Editing a minibinder against a Diphyllobothriidae EF-hand domain-containing protein

The starting design is a 76-residue minibinder that lays two of its strands along an EF-hand domain-containing protein from Diphyllobothriidae (the target sequence may be a single domain of it). All structures and binding changes here are a model's predictions, not observations.

Target: MDEPSPDRLVHFYDELTEAQAVLKTEEYRAYLTKWGVSESAAANYCARFDPKRTGFIKREDICTALNCYPNPPAILREVEILTTDMSAKKRESILLLILDGTHKKKSKQDRLQEIKERIERVYGSGWNVFMADGRYWSVCSHKPGTNLVFVHKGMVYGVHQTPAPEEAERDNCSVAH

Starting binder: MKRVRVRVDSNNRSDVAEAYAELEPDGTVTIFLESNGKTFAYLSRLEPGKPLHLTFVTEDGHVFVVRLKPSDLEEQ

The predicted pose of the binder on its target:
Amino acid sequence: MDEPSPDRLVHFYDELTEAQAVLKTEEYRAYLTKWGVSESAAANYCARFDPKRTGFIKREDICTALNCYPNPPAILREVEILTTDMSAKKRESILLLILDGTHKKKSKQDRLQEIKERIERVYGSGWNVFMADGRYWSVCSHKPGTNLVFVHKGMVYGVHQTPAPEEAERDNCSVAH
Amino acid sequence: MKRVRVRVDSNNRSDVAEAYAELEPDGTVTIFLESNGKTFAYLSRLEPGKPLHLTFVTEDGHVFVVRLKPSDLEEQ
């Protein structure tokens, strides 16, 4: 990702903090690099948002520095949510990862692979993704808070994360020896 | 990349559906289901030794089941 928009920089903060917590500057820097921001650009943003090197960033530090007090992303008005158990801010991030910058001329397989890679760069491994040009969806077990199925411009998209093997009760069988 | 036809079962005998899988060297698998001119593509990761068992449901209640074993992708 080249340079994210001011709206997205504020949105990244909001997702990380969820509940108005003060954010460590290093956590914000690392999060930006997970979204594909270069190391040098991420460091520059952190220097702008934490100029006194306190080690912490407040939302106001970002909004004031960028002169940007964003509303929810406009793309959310184009989307019909069919089912989800994601938090609102995580849902907004996933929608952006799926819909922003994805070339419509790619095959479904190539688009799904790009979506999975973008999600897993931020949220860890084990994500499954699907597309349907009809009202199909998958019924699968998923880690709580990771399911999202929506319609955008006539296409159904779905994502969910399979529980990690270490999180499954039966996955602890090697310890029984 | 390898493409193999996969068995699809349905809860309705009149359903006509085809399913196939494409496997990447890194273990990424894409399952395609085609029925009534519509397509469904599901991308996951094939774990060593673990089959994929997928259930697809339409809004009008049709259920399709696709089972893919790792051995189904082993080919001479």

The binder's third strand makes backbone hydrogen bonds from T39, A41 and L43 to target D133, M131 and V129. Its fourth strand and the following loop do the same from T55, V57 and E59 to target V139, W137 and R135. Binder F40 and Y42 lie over the target's strands around F130, while L43 reaches a target helix carrying L112, Q113 and K116. Each step is compared with the template, meaning the best design so far.

The first step is L43M+T58N, and the pair is predicted to boost affinity. In the binder's third strand, M43 keeps leucine's contacts with target L112, Q113, K116 and V129 and adds Q109. In the fourth strand, N58 rests against target Y136 as threonine did. The longer, more flexible methionine may fit the helix better, but the edits arrive together, so neither can take the credit. Both enter the template.

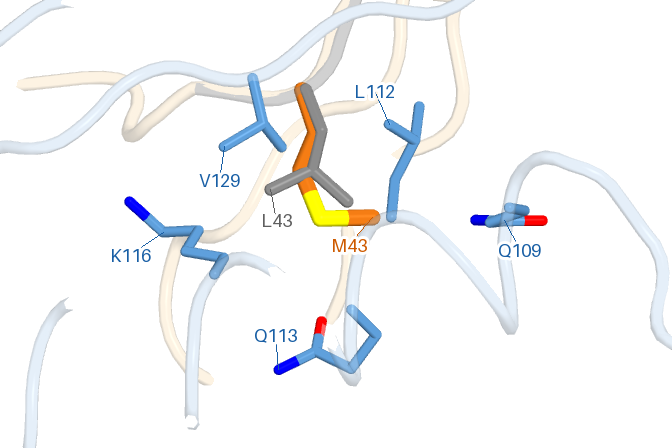
L43M with target Q109, L112, Q113, K116 and V129, showing the old side chain in gray, the new one in orange and target residues in blue. Dashes in these pictures mark polar contacts in a single prediction; some don't hold up in repeat predictions, and the text doesn't count them.

Incorporating N58S is expected to leave affinity about the same. Serine still touches target Y136, and neighboring binder E59 picks up a contact with target W137. The asparagine amide seems to offer nothing that a smaller polar group cannot. The template keeps N58.

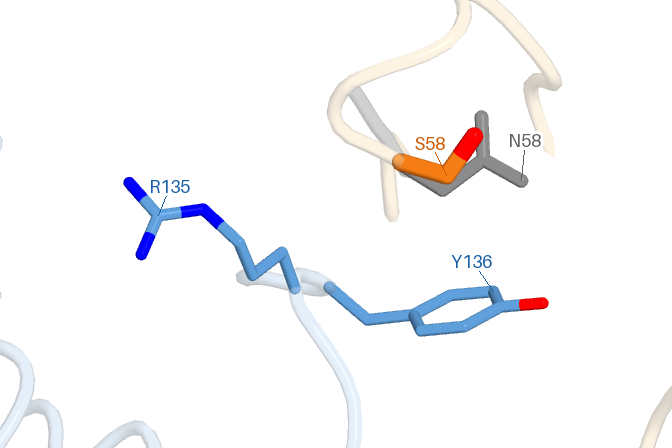
N58S beside target R135 and Y136.

Next is F56E, and the predicted call is a large loss of binding. F56, in the fourth strand, lies against target S138, whereas the variant cannot be placed reliably on the target. A likely reason is that a charged carboxylate is costly where a hydrophobic ring was sheltered, though the binder's own fold could also suffer. F56 stays.

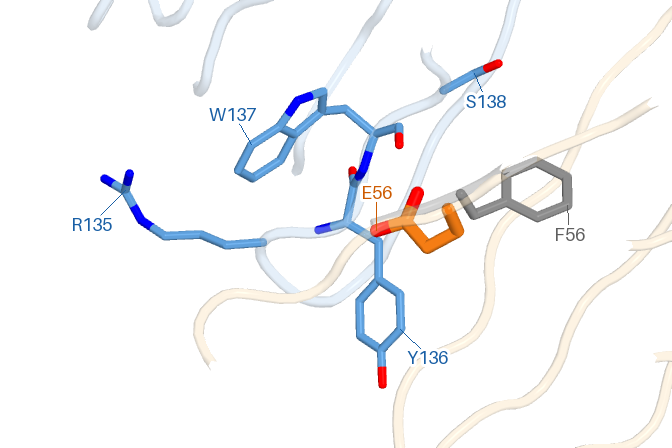
F56E laid onto the earlier design's pose, with target R135, Y136, W137 and S138.

If Y42A is made, the binder is predicted to bind far worse. This third-strand tyrosine covers target N128, F130, S138 and H160 and hydrogen bonds to H160. Alanine reaches only F130. Binder T39 gains hydrogen bonds to target K108 and D133, but these apparently cannot make up for uncovering so broad a patch. The edit is dropped.

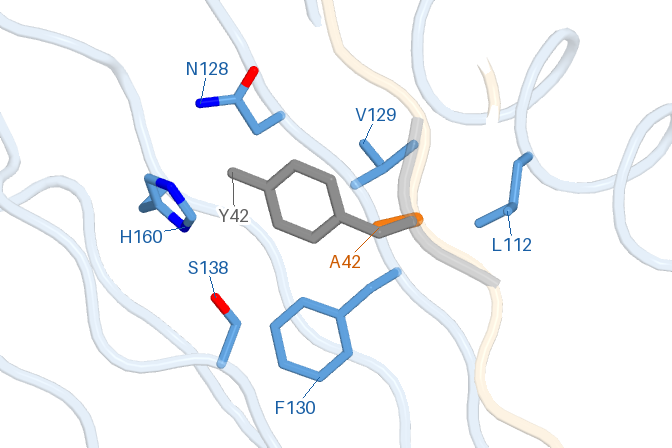
Y42A among target L112, N128, V129, F130, S138 and H160.

Computed affinity following N58Q is roughly maintained. Glutamine stays against target Y136 and adds a hydrogen bond to it, while binder F64 loses its contact with that same tyrosine. The changes may cancel, or an exposed hydrogen bond may be worth little in competition with water. N58 remains in the template.

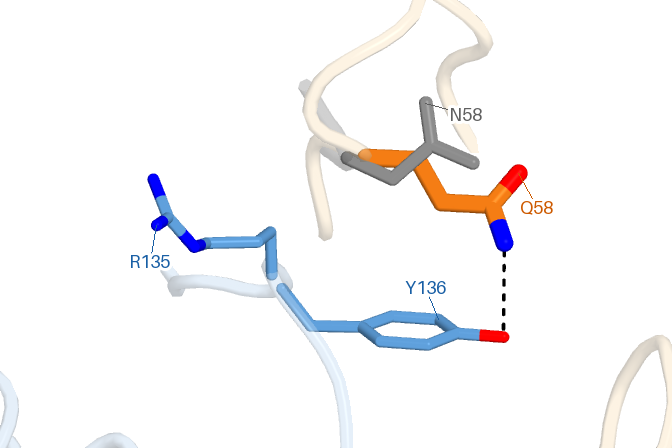
N58Q next to target R135 and Y136.

The N36W edit has little effect on predicted affinity. Position 36 is in a binder loop, and both asparagine and tryptophan only graze target Y136. A large ring presumably earns nothing without a surface to settle on, and it is not carried forward.

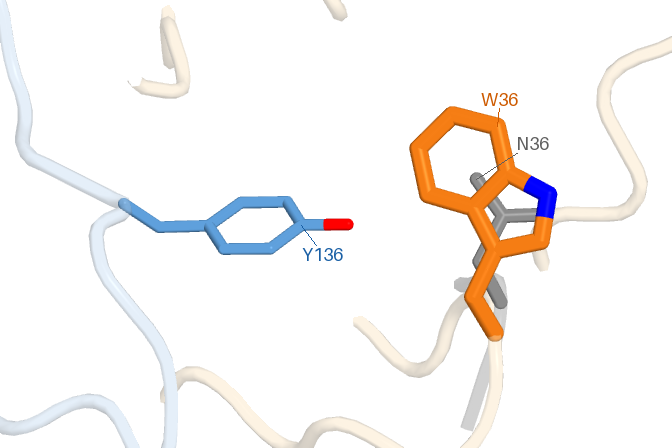
N36W near target Y136.

Incorporating F64W should not appreciably alter affinity, according to the model. Either ring, projecting from the binder's fifth strand, meets target Y136. With tryptophan, binder E59 gains a contact with target W137 and binder K38 loses its contact with Y136. This looks like a reshuffle with no net benefit, so F64 stays.

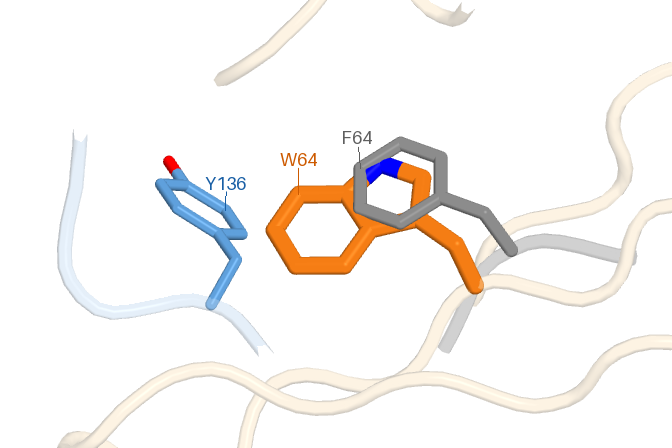
F64W alongside target Y136.

For A41V, the prediction is enhanced binding. Alanine in the third strand touches target K108 and makes a backbone hydrogen bond with M131. Valine keeps both and also reaches L112 on the target helix. Its branched side chain probably fills a small hydrophobic gap, and valine is well suited to strands in general. V41 joins the template.

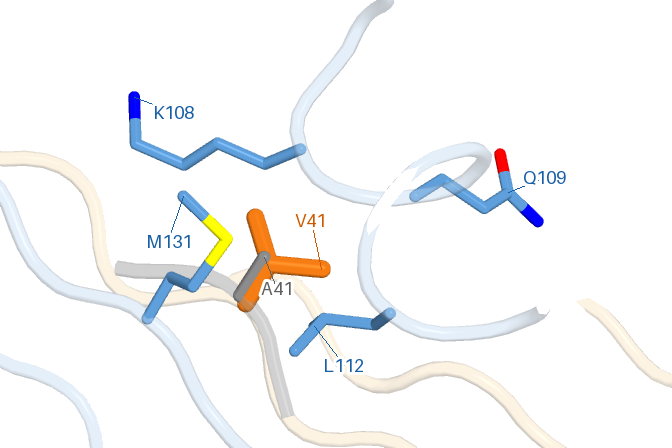
A41V with target K108, Q109, L112 and M131.

With Y42F, the binder is expected to bind about equally well. Phenylalanine loses the hydrogen bond to target H160 but still covers N128, F130, S138 and H160. Set beside the alanine result, this suggests that the ring does the work and the hydroxyl is dispensable. The template keeps Y42.

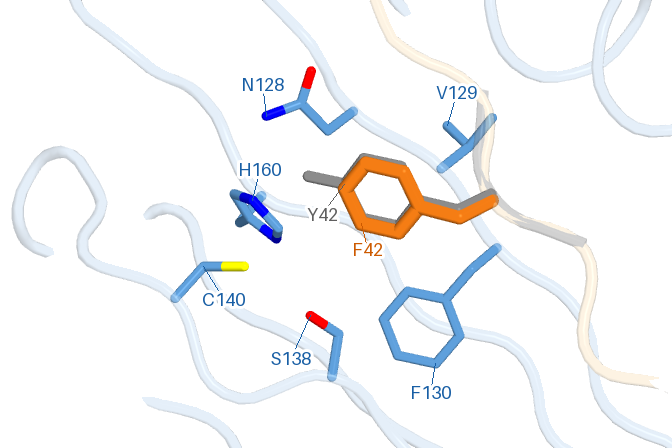
Y42F among target N128, V129, F130, S138, C140 and H160.

Modelled affinity after V41P decreases sharply. Valine touches target K108 and L112 and pairs its backbone with M131, but the proline variant has no dependable binding position. Proline lacks a backbone NH and distorts strands, so it plausibly disrupts the pairing that both alanine and valine support. V41 is retained.

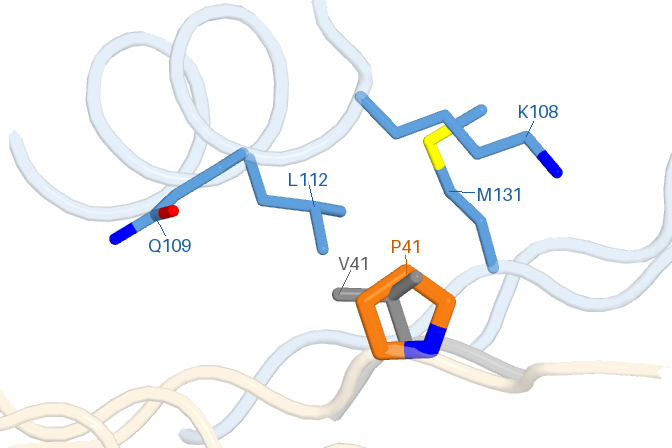
V41P by target K108, Q109, L112 and M131.

The P70R edit raises predicted affinity. Position 70 lies in the binder's helix, and neither proline nor arginine makes lasting contact with the target, so the contacts do not explain the gain. An effect on the binder's own structure or overall charge is possible, but that is a guess. R70 goes into the template.

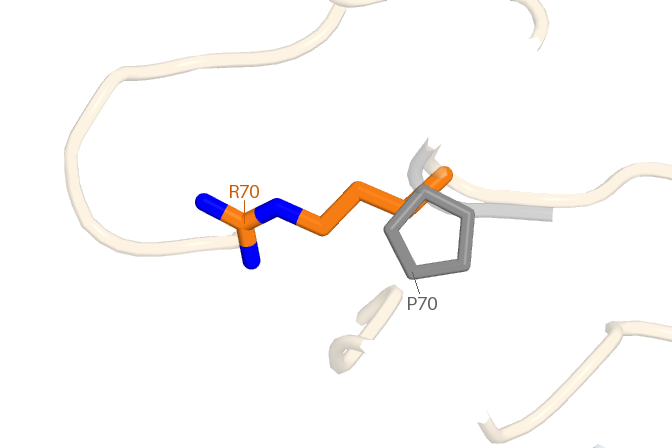
P70R, with no target residue close enough to draw.

Incorporating K38R is predicted to make little difference. Lysine in the third strand leans on target Y136, while arginine only brushes D133, G134 and Y136. The positive charge is preserved and no salt bridge to D133 appears, which may be why nothing is gained. K38 stays.

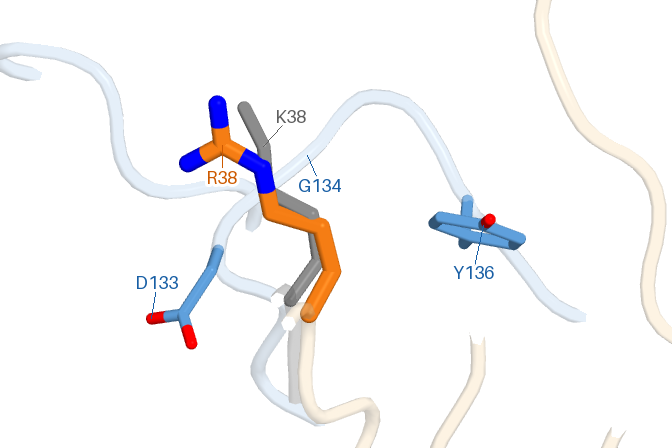
K38R near target D133, G134 and Y136.

Then comes V41A+M43L, restoring two starting residues, and the model calls it weaker binding. Both positions keep their backbone hydrogen bonds, but A41 gives up target K108 and L112, and L43 gives up Q109 while touching V129. A looser fit against the target helix is the likely cause. That agrees with the earlier valine result, though it still does not isolate methionine's share. The template keeps V41 and M43.

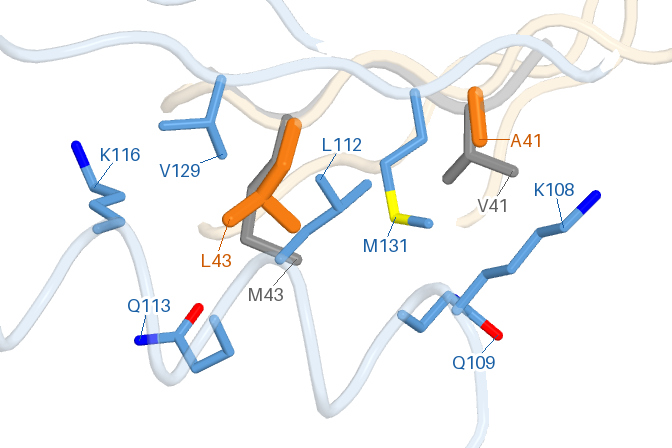
M43L and V41A with target K108, Q109, L112, Q113, K116, V129 and M131.

If V66L+K69R is made, predicted binding stays about level. Position 66 is in the binder's fifth strand and 69 is in a loop, and neither engages the target consistently before or after. Both swaps preserve side-chain character, which fits the flat result. Neither is kept.

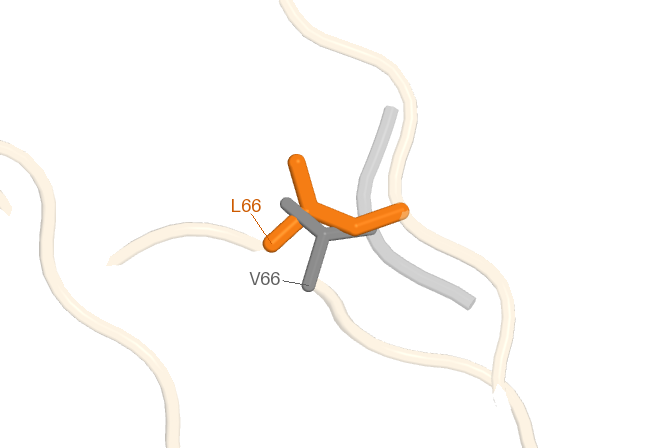
V66L, with no target residue near enough to show.

Predicted affinity following Y42R falls steeply. Tyrosine spans target N128, F130, S138 and H160, while the arginine variant yields no trustworthy complex. Since phenylalanine is tolerated and alanine is not, this patch appears to need an aromatic ring, which a long charged side chain cannot replace. Y42 stays.

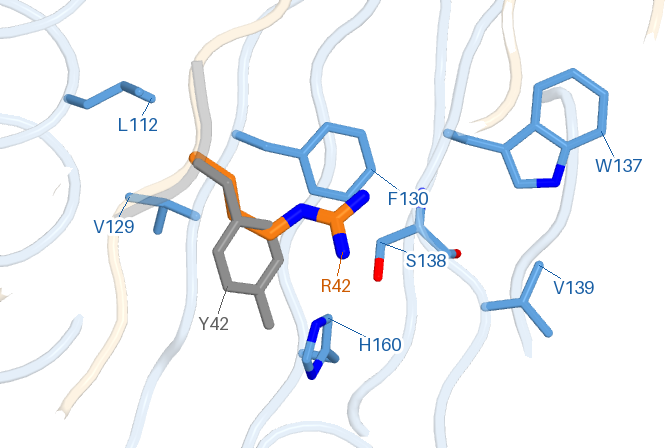
Y42R laid onto the earlier design's pose, with target L112, V129, F130, W137, S138, V139 and H160.

The best design overall carries A41V+L43M+T58N+P70R. It is predicted to bind far better than the start, and the model is confident of its interface.

Final binder: MKRVRVRVDSNNRSDVAEAYAELEPDGTVTIFLESNGKTFVYMSRLEPGKPLHLTFVNEDGHVFVVRLKRSDLEEQ

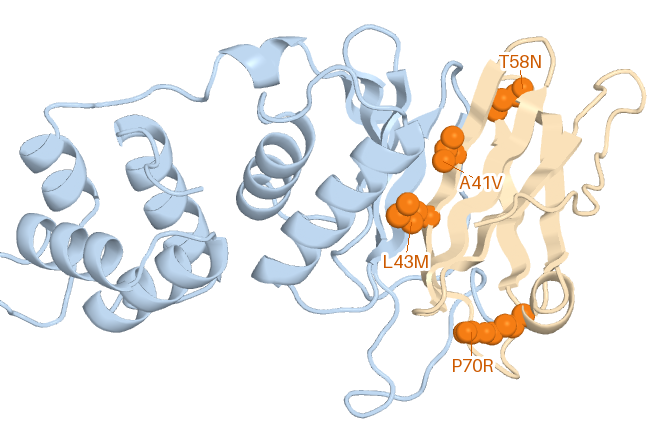
The final complex, with the target in pale blue, the binder in pale orange and side chains that differ from the start as orange spheres.

For this target, the predictions favor a binder whose strands pair with the target backbone at V129, M131 and D133 on one side and W137 and V139 on the other. They favor an aromatic ring, tyrosine or phenylalanine, at binder 42, and hydrophobic side chains facing the target helix: valine over alanine at 41, with methionine at 43 supported only in combination. Phenylalanine at 56 is worth keeping, and arginine at 70 is favored for reasons the contacts do not reveal. Binder F40 over target F130 and the salt bridge from binder E59 to target R135 are present at both start and finish, but were never edited.

Around target Y136 the predictions are permissive: asparagine, serine and glutamine serve about equally at binder 58, and larger side chains at 36, 38 or 64 bring no gain. What they disfavor is proline in the paired strand at 41, a small or positively charged side chain at 42, and a negative charge at 56.